# Reading a Minibinder Interface on Phosphoheptose Isomerase

The starting design was a 63-residue minibinder that laid its first helix against phosphoheptose isomerase from Candidatus Roizmanbacteria. All structures and changes in binding described here were computed, not measured.

Target: MQLVEKQIHELGFIVKEKNDTRPWGVYFTFQINSLPAFINEFYHHLDIDTTTTSLSPKLLIIDPGHRLSWQYHNRRVNIWKVIAGEVAIPMNWTDREMPGLHYYPGEVVTIPSGMRHRLTALDTWAIIAEIWQHTDPHNLSNEEDIIRLSDDYGRAGTS

Starting binder: MRRRRRLSRLTAAITYFAVKRLALRSGFSSDEAESLARAAFLRFAEEQGIDSSEFEDEFFPRR

This is the structural model for those sequences.
């Protein structure tokens, strides 16, 4: 863990929270003053609008063959860029999960608020640069905004 | 570009950590998990054309 944090700091990011207890892998969140550096590193090729909404930068590391819950959230849009690995991302407006498209390093996926979705790392570790685009400035999204519909690890119905 | 090099360094560190974490959770010993993690780190460095000795000194300073 310390080696990863050191390399994160070398990129100009300041870690706010780290979590290595999730059954699918690890995530990091960063202090908001790291947002310009985060966008410059991962999203420099896109016009991310930083002026009209609150944004929260995160890094997700997903173990091979592991996946997040089938879920949605009500107070944020997720913007995902695949940094490493191949992932499958099923998306649906209904609770019915269908096979998802595969995404590769360099590709960006936007997941609207309310969209049911899941992230699966296929044969290798997947690394995702995530931006939470908060939709309610008076009630920012958080980990409790996750509604899990099904989960490989017994967390369905929890946040 | 320094951005590409720094991202490759981050990815190498993540590879080492992620392999070690998963090996330990899968019941491998600490020595086995370390061996697997270092092998993965070196393989990644080789595939990216990175001088692994530079990363090795930084990540494992008492070689």
């Amino acid at each position: 863990m310390q080696l990863v944090e050191k390399q994160i700091h070398e990129l100009g990011f300041i870690v706010k929270e780290k979590n290595d207890t999730r059954p699918w892998g690890v995530y990091f969140t960063f202090q908001i003053n790291s947002l310009p550096a985060f966008i410059n590193e991962f999203y420099h090729h896109l016009d991310i609008d930083t002026t009209t909404t609150s944004l929260s930068p995160k890094l997700l590391i997903i173990d091979p063959g592991h996946r997040l819950s089938w879920q949605y959230h009500n107070r944020r849009v997720n913007i995902w860029k695949v940094i490493a690995g191949e992932v499958a991302i099923p998306m649906n407006w209904t609770d019915r999960e269908m096979p998802g498209l595969h995404y590769y390093p360099g590709e960006v996926v936007t997941i609207p608020s309310g969209m049911r979705h899941r992230l699966t790392a296929l044969d290798t570790w997947a690394i995702i640069a995530e931006i939470w685009q908060h939709t309610d400035p008076h009630n920012l999204s958080n980990e409790e905004d996750i509604i899990r519909l099904s989960d490989d690890y017994g967390r369905a119905g929890t946040s | 570009m320094r951005r590409r090099r720094r991202l490759s360094r981050l990815t190498a560190a993540i590879t080492y950590f992620a392999v070690k974490r998963l090996a330990l959770r899968s019941g491998f010993s600490s020595d086995e998990a370390e061996s697997l993690a270092r092998a993965a780190f070196l393989r990644f460095a080789e595939e990216q054309g990175i001088d692994s000795s530079e990363f090795e000194d930084e990540f494992f300073p008492r070689r």

Early in helix 1, binder R3, R6, L7 and L10 met target Q7, L11, E41, F42 and I83. Midway, binder I14 rested on target V4, I61 and I127. Farther along, binder A18, V19 and L22 gathered around target W125, while binder R21 paired with target D63. Helix 3 reached target L3 and Q7.

Each variant was compared with the reference, meaning the best design so far. Substituted positions always belong to the binder.

## 1. Positions 21 and 59

The substitutions were R to K at position 21 and F to I at 59. R21 had hydrogen-bonded to the target backbone at D20, R22 and G25, and F59 had touched target L3 and Q7.

For this variant, binding was expected to be weaker than the reference's. No reliable pose emerged. Lysine keeps the charge but perhaps could not reproduce arginine's hydrogen bonds.

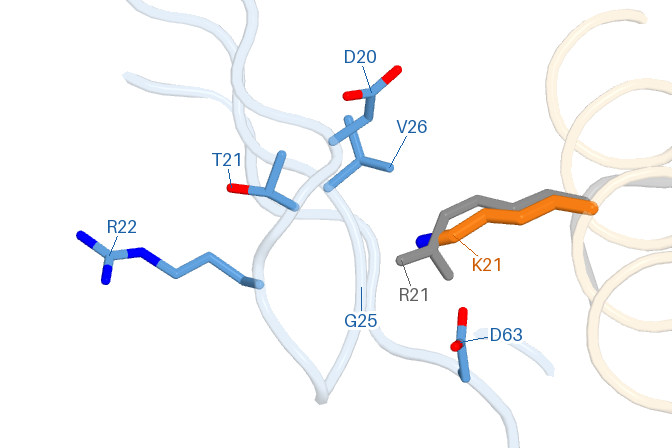
R to K at position 21, with the old side chain gray, the new one orange, and target residues including D20, G25 and D63 blue. Dashes in these pictures mark polar contacts in a single prediction; a bond that most other predictions lack is treated as absent in the text.

## 2. Positions 2 and 11

R to S at position 2 accompanied T to I at 11. R2 had no stable partner, and T11 had grazed target I127.

The prediction was improved binding, making this the reference. Binder I11 settled against target A84 and I127, a nonpolar patch that probably suited isoleucine better than threonine's hydroxyl. Binder R6 also gained a salt bridge to target E41.

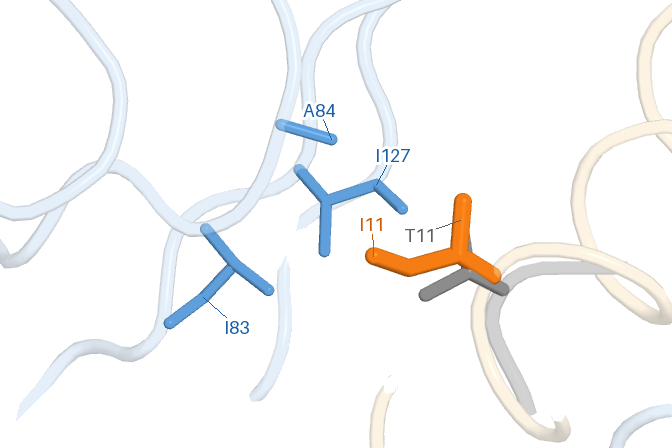
T to I at position 11, beside target I83, A84 and I127.

## 3. Positions 3, 16, 17 and 25

This variant combined R to Q at position 3, Y to K at 16, F to W at 17 and R to Y at 25. On the target, the first three had touched E41 and H44; L3; and M1, V4 and V26, respectively.

The computed outcome was a decline in binding. Binder W17 added target I61, but K16 scarcely reached target L3, and binder R6 and R9 lost salt bridges. Those losses plausibly outweighed the gain.

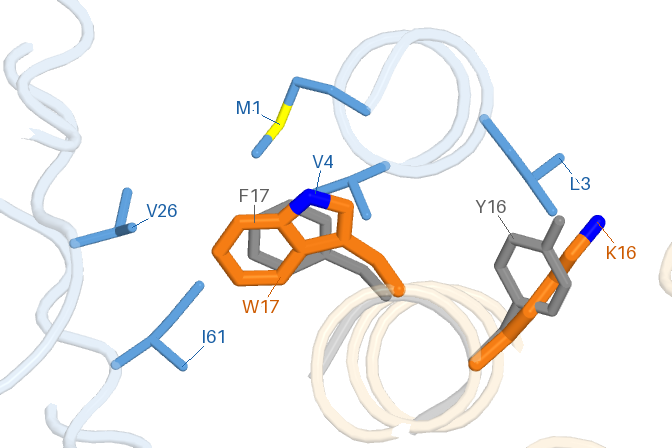
Y to K at position 16 and F to W at 17, near target L3, V4 and I61.

## 4. Positions 15, 21 and 22

Next came T to I at position 15, R to A at 21 and L to V at 22. Only R21 had held steady contacts in the reference, including its bridge to target D63.

This variant was predicted to bind far worse and could not be placed reliably. Removing arginine's charge and reach was the likeliest cause.

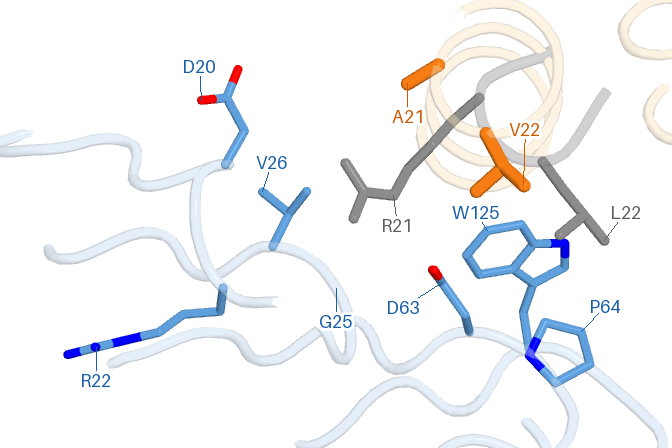
R to A at position 21 and L to V at 22, near target D63 and W125.

## 5. Positions 3, 10 and 19

The substitutions were R to Y at position 3, L to V at 10 and V to F at 19. The old residues had lain against target E41 and H44; Q7 and L11; and W125, respectively.

Modeling suggested greatly loosened binding. Without a dependable pose, crowding by the new aromatic rings remained only a guess.

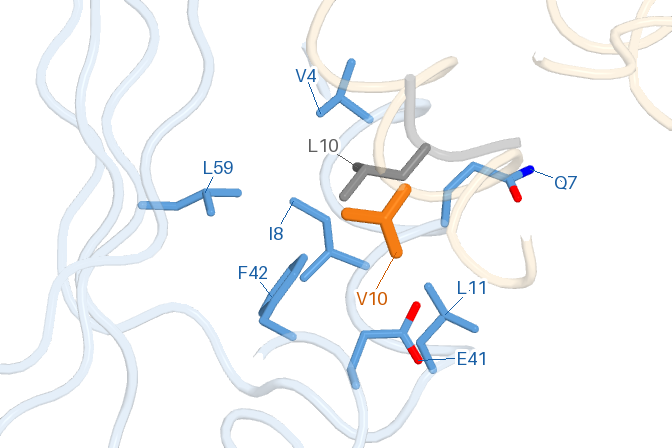
L to V at position 10, near target Q7, I8 and L11.

## 6. Positions 6 and 9

R to Y at position 6 came with R to L at 9. These arginines had formed salt bridges with target E41 and E10, respectively.

Against the reference, the variant lost heavily on predicted affinity and had no trustworthy pose. Neutral side chains presumably served these acidic partners poorly.

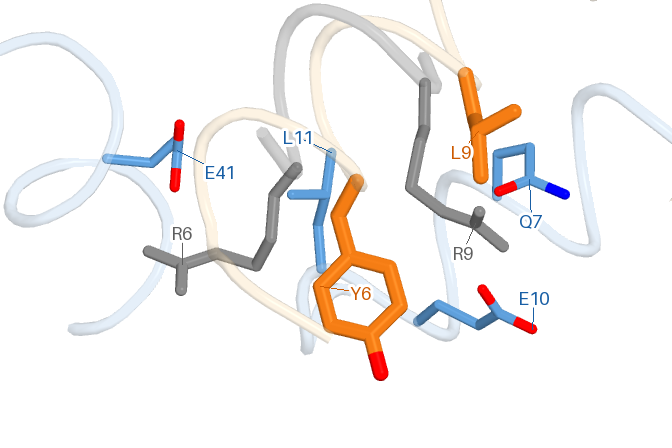
R to Y at position 6 and R to L at 9, near target E10 and E41.

## 7. Positions 9 and 18

R to H at position 9 joined A to F at 18. R9 had paired with target E10, and A18 had touched target W125.

Expected binding was weaker than the reference's. Binder F18 additionally reached target V26 and I61, but binder F17 and R21 lost V26, suggesting competition for space. The salt bridges from positions 6 and 9 also disappeared.

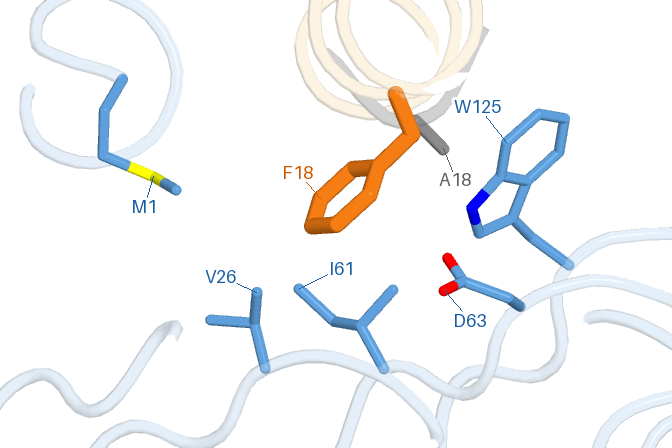
A to F at position 18, near target V26, I61 and W125.

## 8. Positions 13 and 21

A to L at position 13 accompanied R to S at 21. A13 had sat against target L3 and V4, while R21 had bridged to target D63.

The prediction was severely impaired binding, with no credible placement. Serine cannot form that bridge, and leucine may have been too bulky.

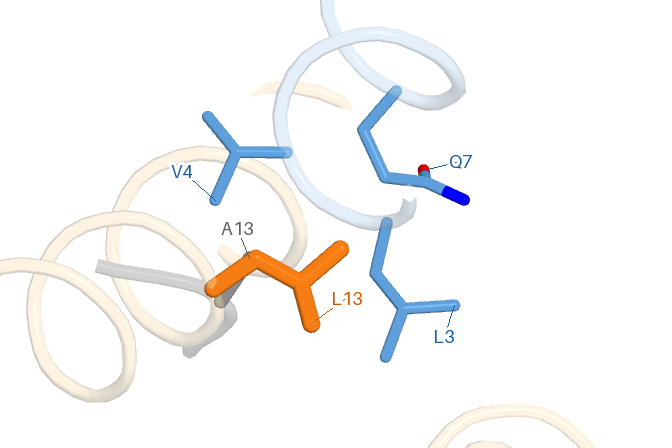
A to L at position 13, near target L3, V4 and Q7.

## 9. Positions 6, 10, 11 and 17

This variant carried R to Q at position 6, L to V at 10, I to L at 11 and F to G at 17. The old residues' target partners had included E41, L11, A84 and V26, respectively.

The computed result was a decline in binding. Binder V10 and L11 still found nonpolar partners, so the likelier costs were the lost bridge to target E41 and the gap left by glycine.

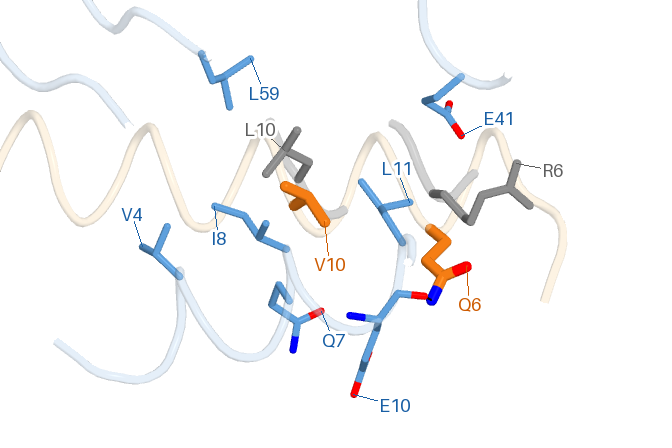
R to Q at position 6 and L to V at 10, near target E10, L11 and E41.

## 10. Positions 7 and 18

L to Q at position 7 was paired with A to M at 18. L7 had touched target I83, and A18 target W125.

The variant was predicted to bind better and became the reference. Binder Q7 hydrogen-bonded to both backbone and side chain of target E41, while M18 added target I61 and D63. Either could have helped, and flexible methionine perhaps fitted more easily than phenylalanine had.

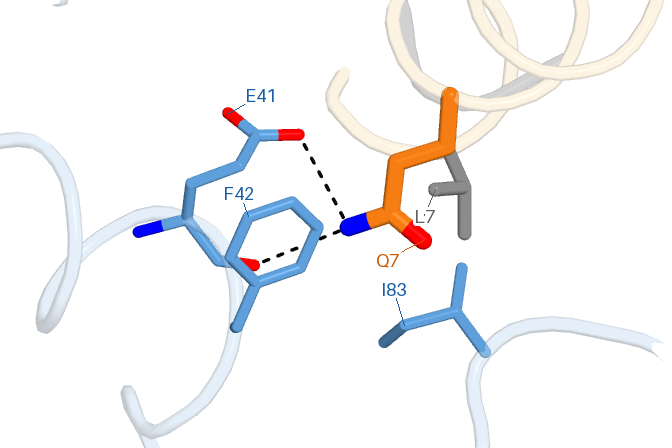
L to Q at position 7, beside target E41, F42 and I83.

## 11. Positions 3 and 7

R to T at position 3 came with Q to W at 7. Both old residues had hydrogen-bonded to target E41, and R3 also to target N40 and H44.

The modeled complex suggested essentially unchanged binding, so the reference stayed. Binder T3 made little contact, but W7 bonded to target E41 and covered target F42 and I83, possibly compensating.

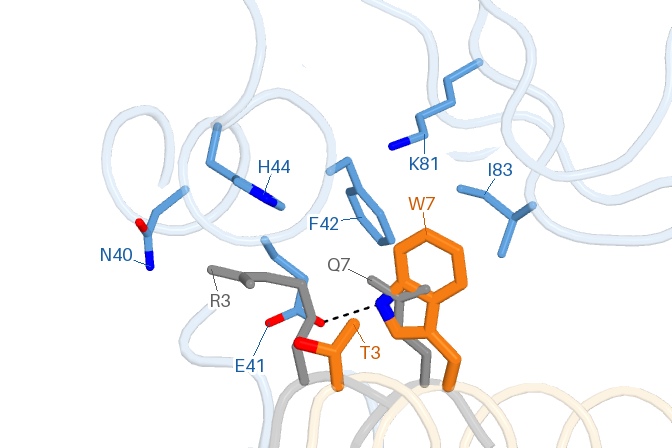
R to T at position 3 and Q to W at 7, near target E41, F42 and H44.

## 12. Positions 17 and 33

F to T at position 17 accompanied A to S at 33. F17 had touched target M1, V4 and V26, while A33 had no steady partner.

The variant roughly tied on predicted affinity and was set aside. Binder T17 retained target M1 and V4, suggesting that the ring was dispensable.

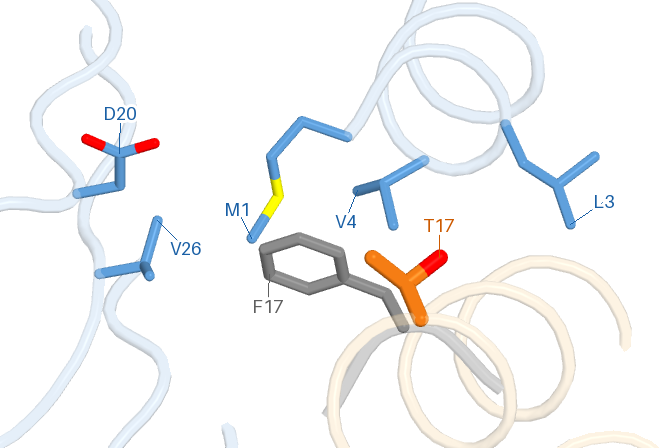
F to T at position 17, near target M1, V4 and V26.

## 13. Positions 10 and 58

The substitutions were L to Y at position 10 and E to K at 58. L10 had rested on target Q7, and E58 had brushed target K6.

Expected binding was much weaker, with no reliable pose. Tyrosine may have overfilled its site, or lysine may have repelled target K6.

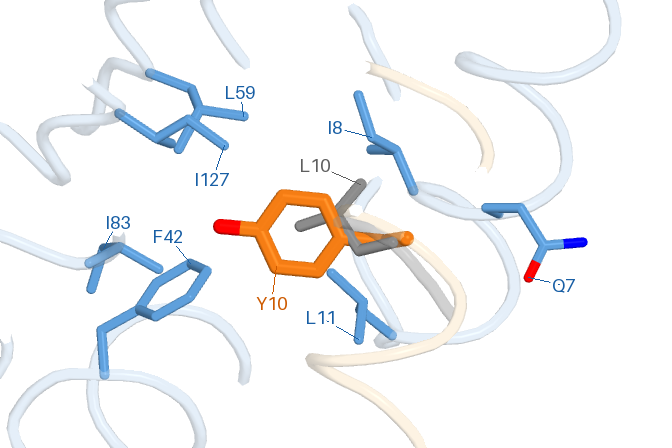
L to Y at position 10, near target Q7, L11 and F42.

## 14. Positions 7 and 60

Q to N at position 7 joined F to W at 60. The glutamine had bonded to target E41, and F60 had touched target L3.

The prediction was little altered binding, and the reference stood. Binder W60 kept target L3, while the shorter N7 lost its hydrogen bonds. New contacts from binder R3, R6 and L10 perhaps made up the difference.

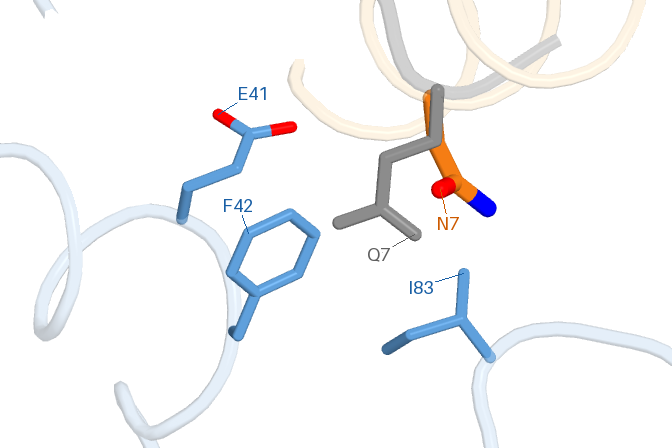
Q to N at position 7, beside target E41, F42 and I83.

## 15. Positions 15, 17 and 26

This variant combined T to I at position 15, F to T at 17 and S to R at 26. T15 had touched target W125, F17 target M1, V4 and V26, and S26 nothing consistently.

The computed outcome was improved binding, giving a new reference. Neither I15 nor R26 held the target steadily. Binder I11 gained packing against target I83, A84 and I127, but similar gains had accompanied ties, so the contacts left the improvement unexplained.

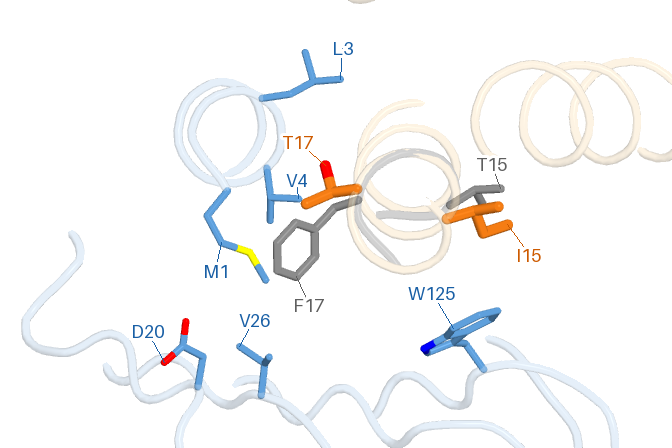
T to I at position 15 and F to T at 17, near target M1, V4 and W125.

## 16. Positions 5, 22, 47 and 54

The substitutions were R to E at position 5, L to Q at 22, E to S at 47 and E to R at 54. Only L22 had a steady partner, target W125.

This variant was predicted to bind better and was kept. Binder Q22 still lay against target W125, and F59 and F60 regained target Q7 and L3. Binder E58 lost favorable bonds but also a like-charge encounter with target E10. Any benefit may therefore have been indirect.

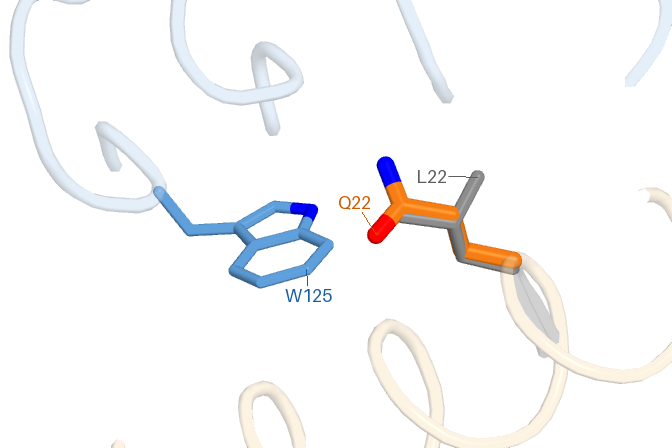
L to Q at position 22, beside target W125.

## What the target wants

The best design was variant 16, which also carried the substitutions of variants 2, 10 and 15. Its predicted binding was far better than the starting design's.

Final binder: MSRRERQSRLIAAIIYTMVKRQALRRGFSSDEAESLARAAFLRFAESQGIDSSRFEDEFFPRR

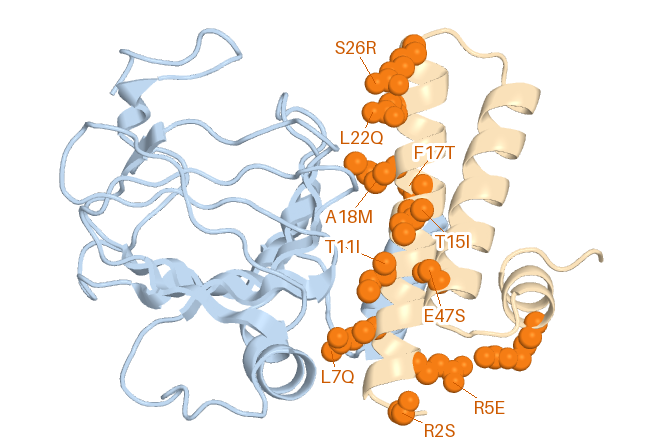
The final complex, with the target pale blue, the binder pale orange, and side chains that differ from the start as orange spheres.

The predictions favored a nonpolar center on helix 1: binder L10 against target Q7 and L11, I11 and I14 against target I127, and M18 and V19 against target W125. Polar residues flanked it, with binder R3, R6 and Q7 around target E41, and R21 opposite target D63. Positions 7 and 17 tolerated some variety.

The predictions argued against replacing binder R21, stripping the charges from positions 6 and 9, enlarging residues 10 or 13, or placing phenylalanine at 18 or 19. Because every variant combined substitutions, each of these preferences remains an inference.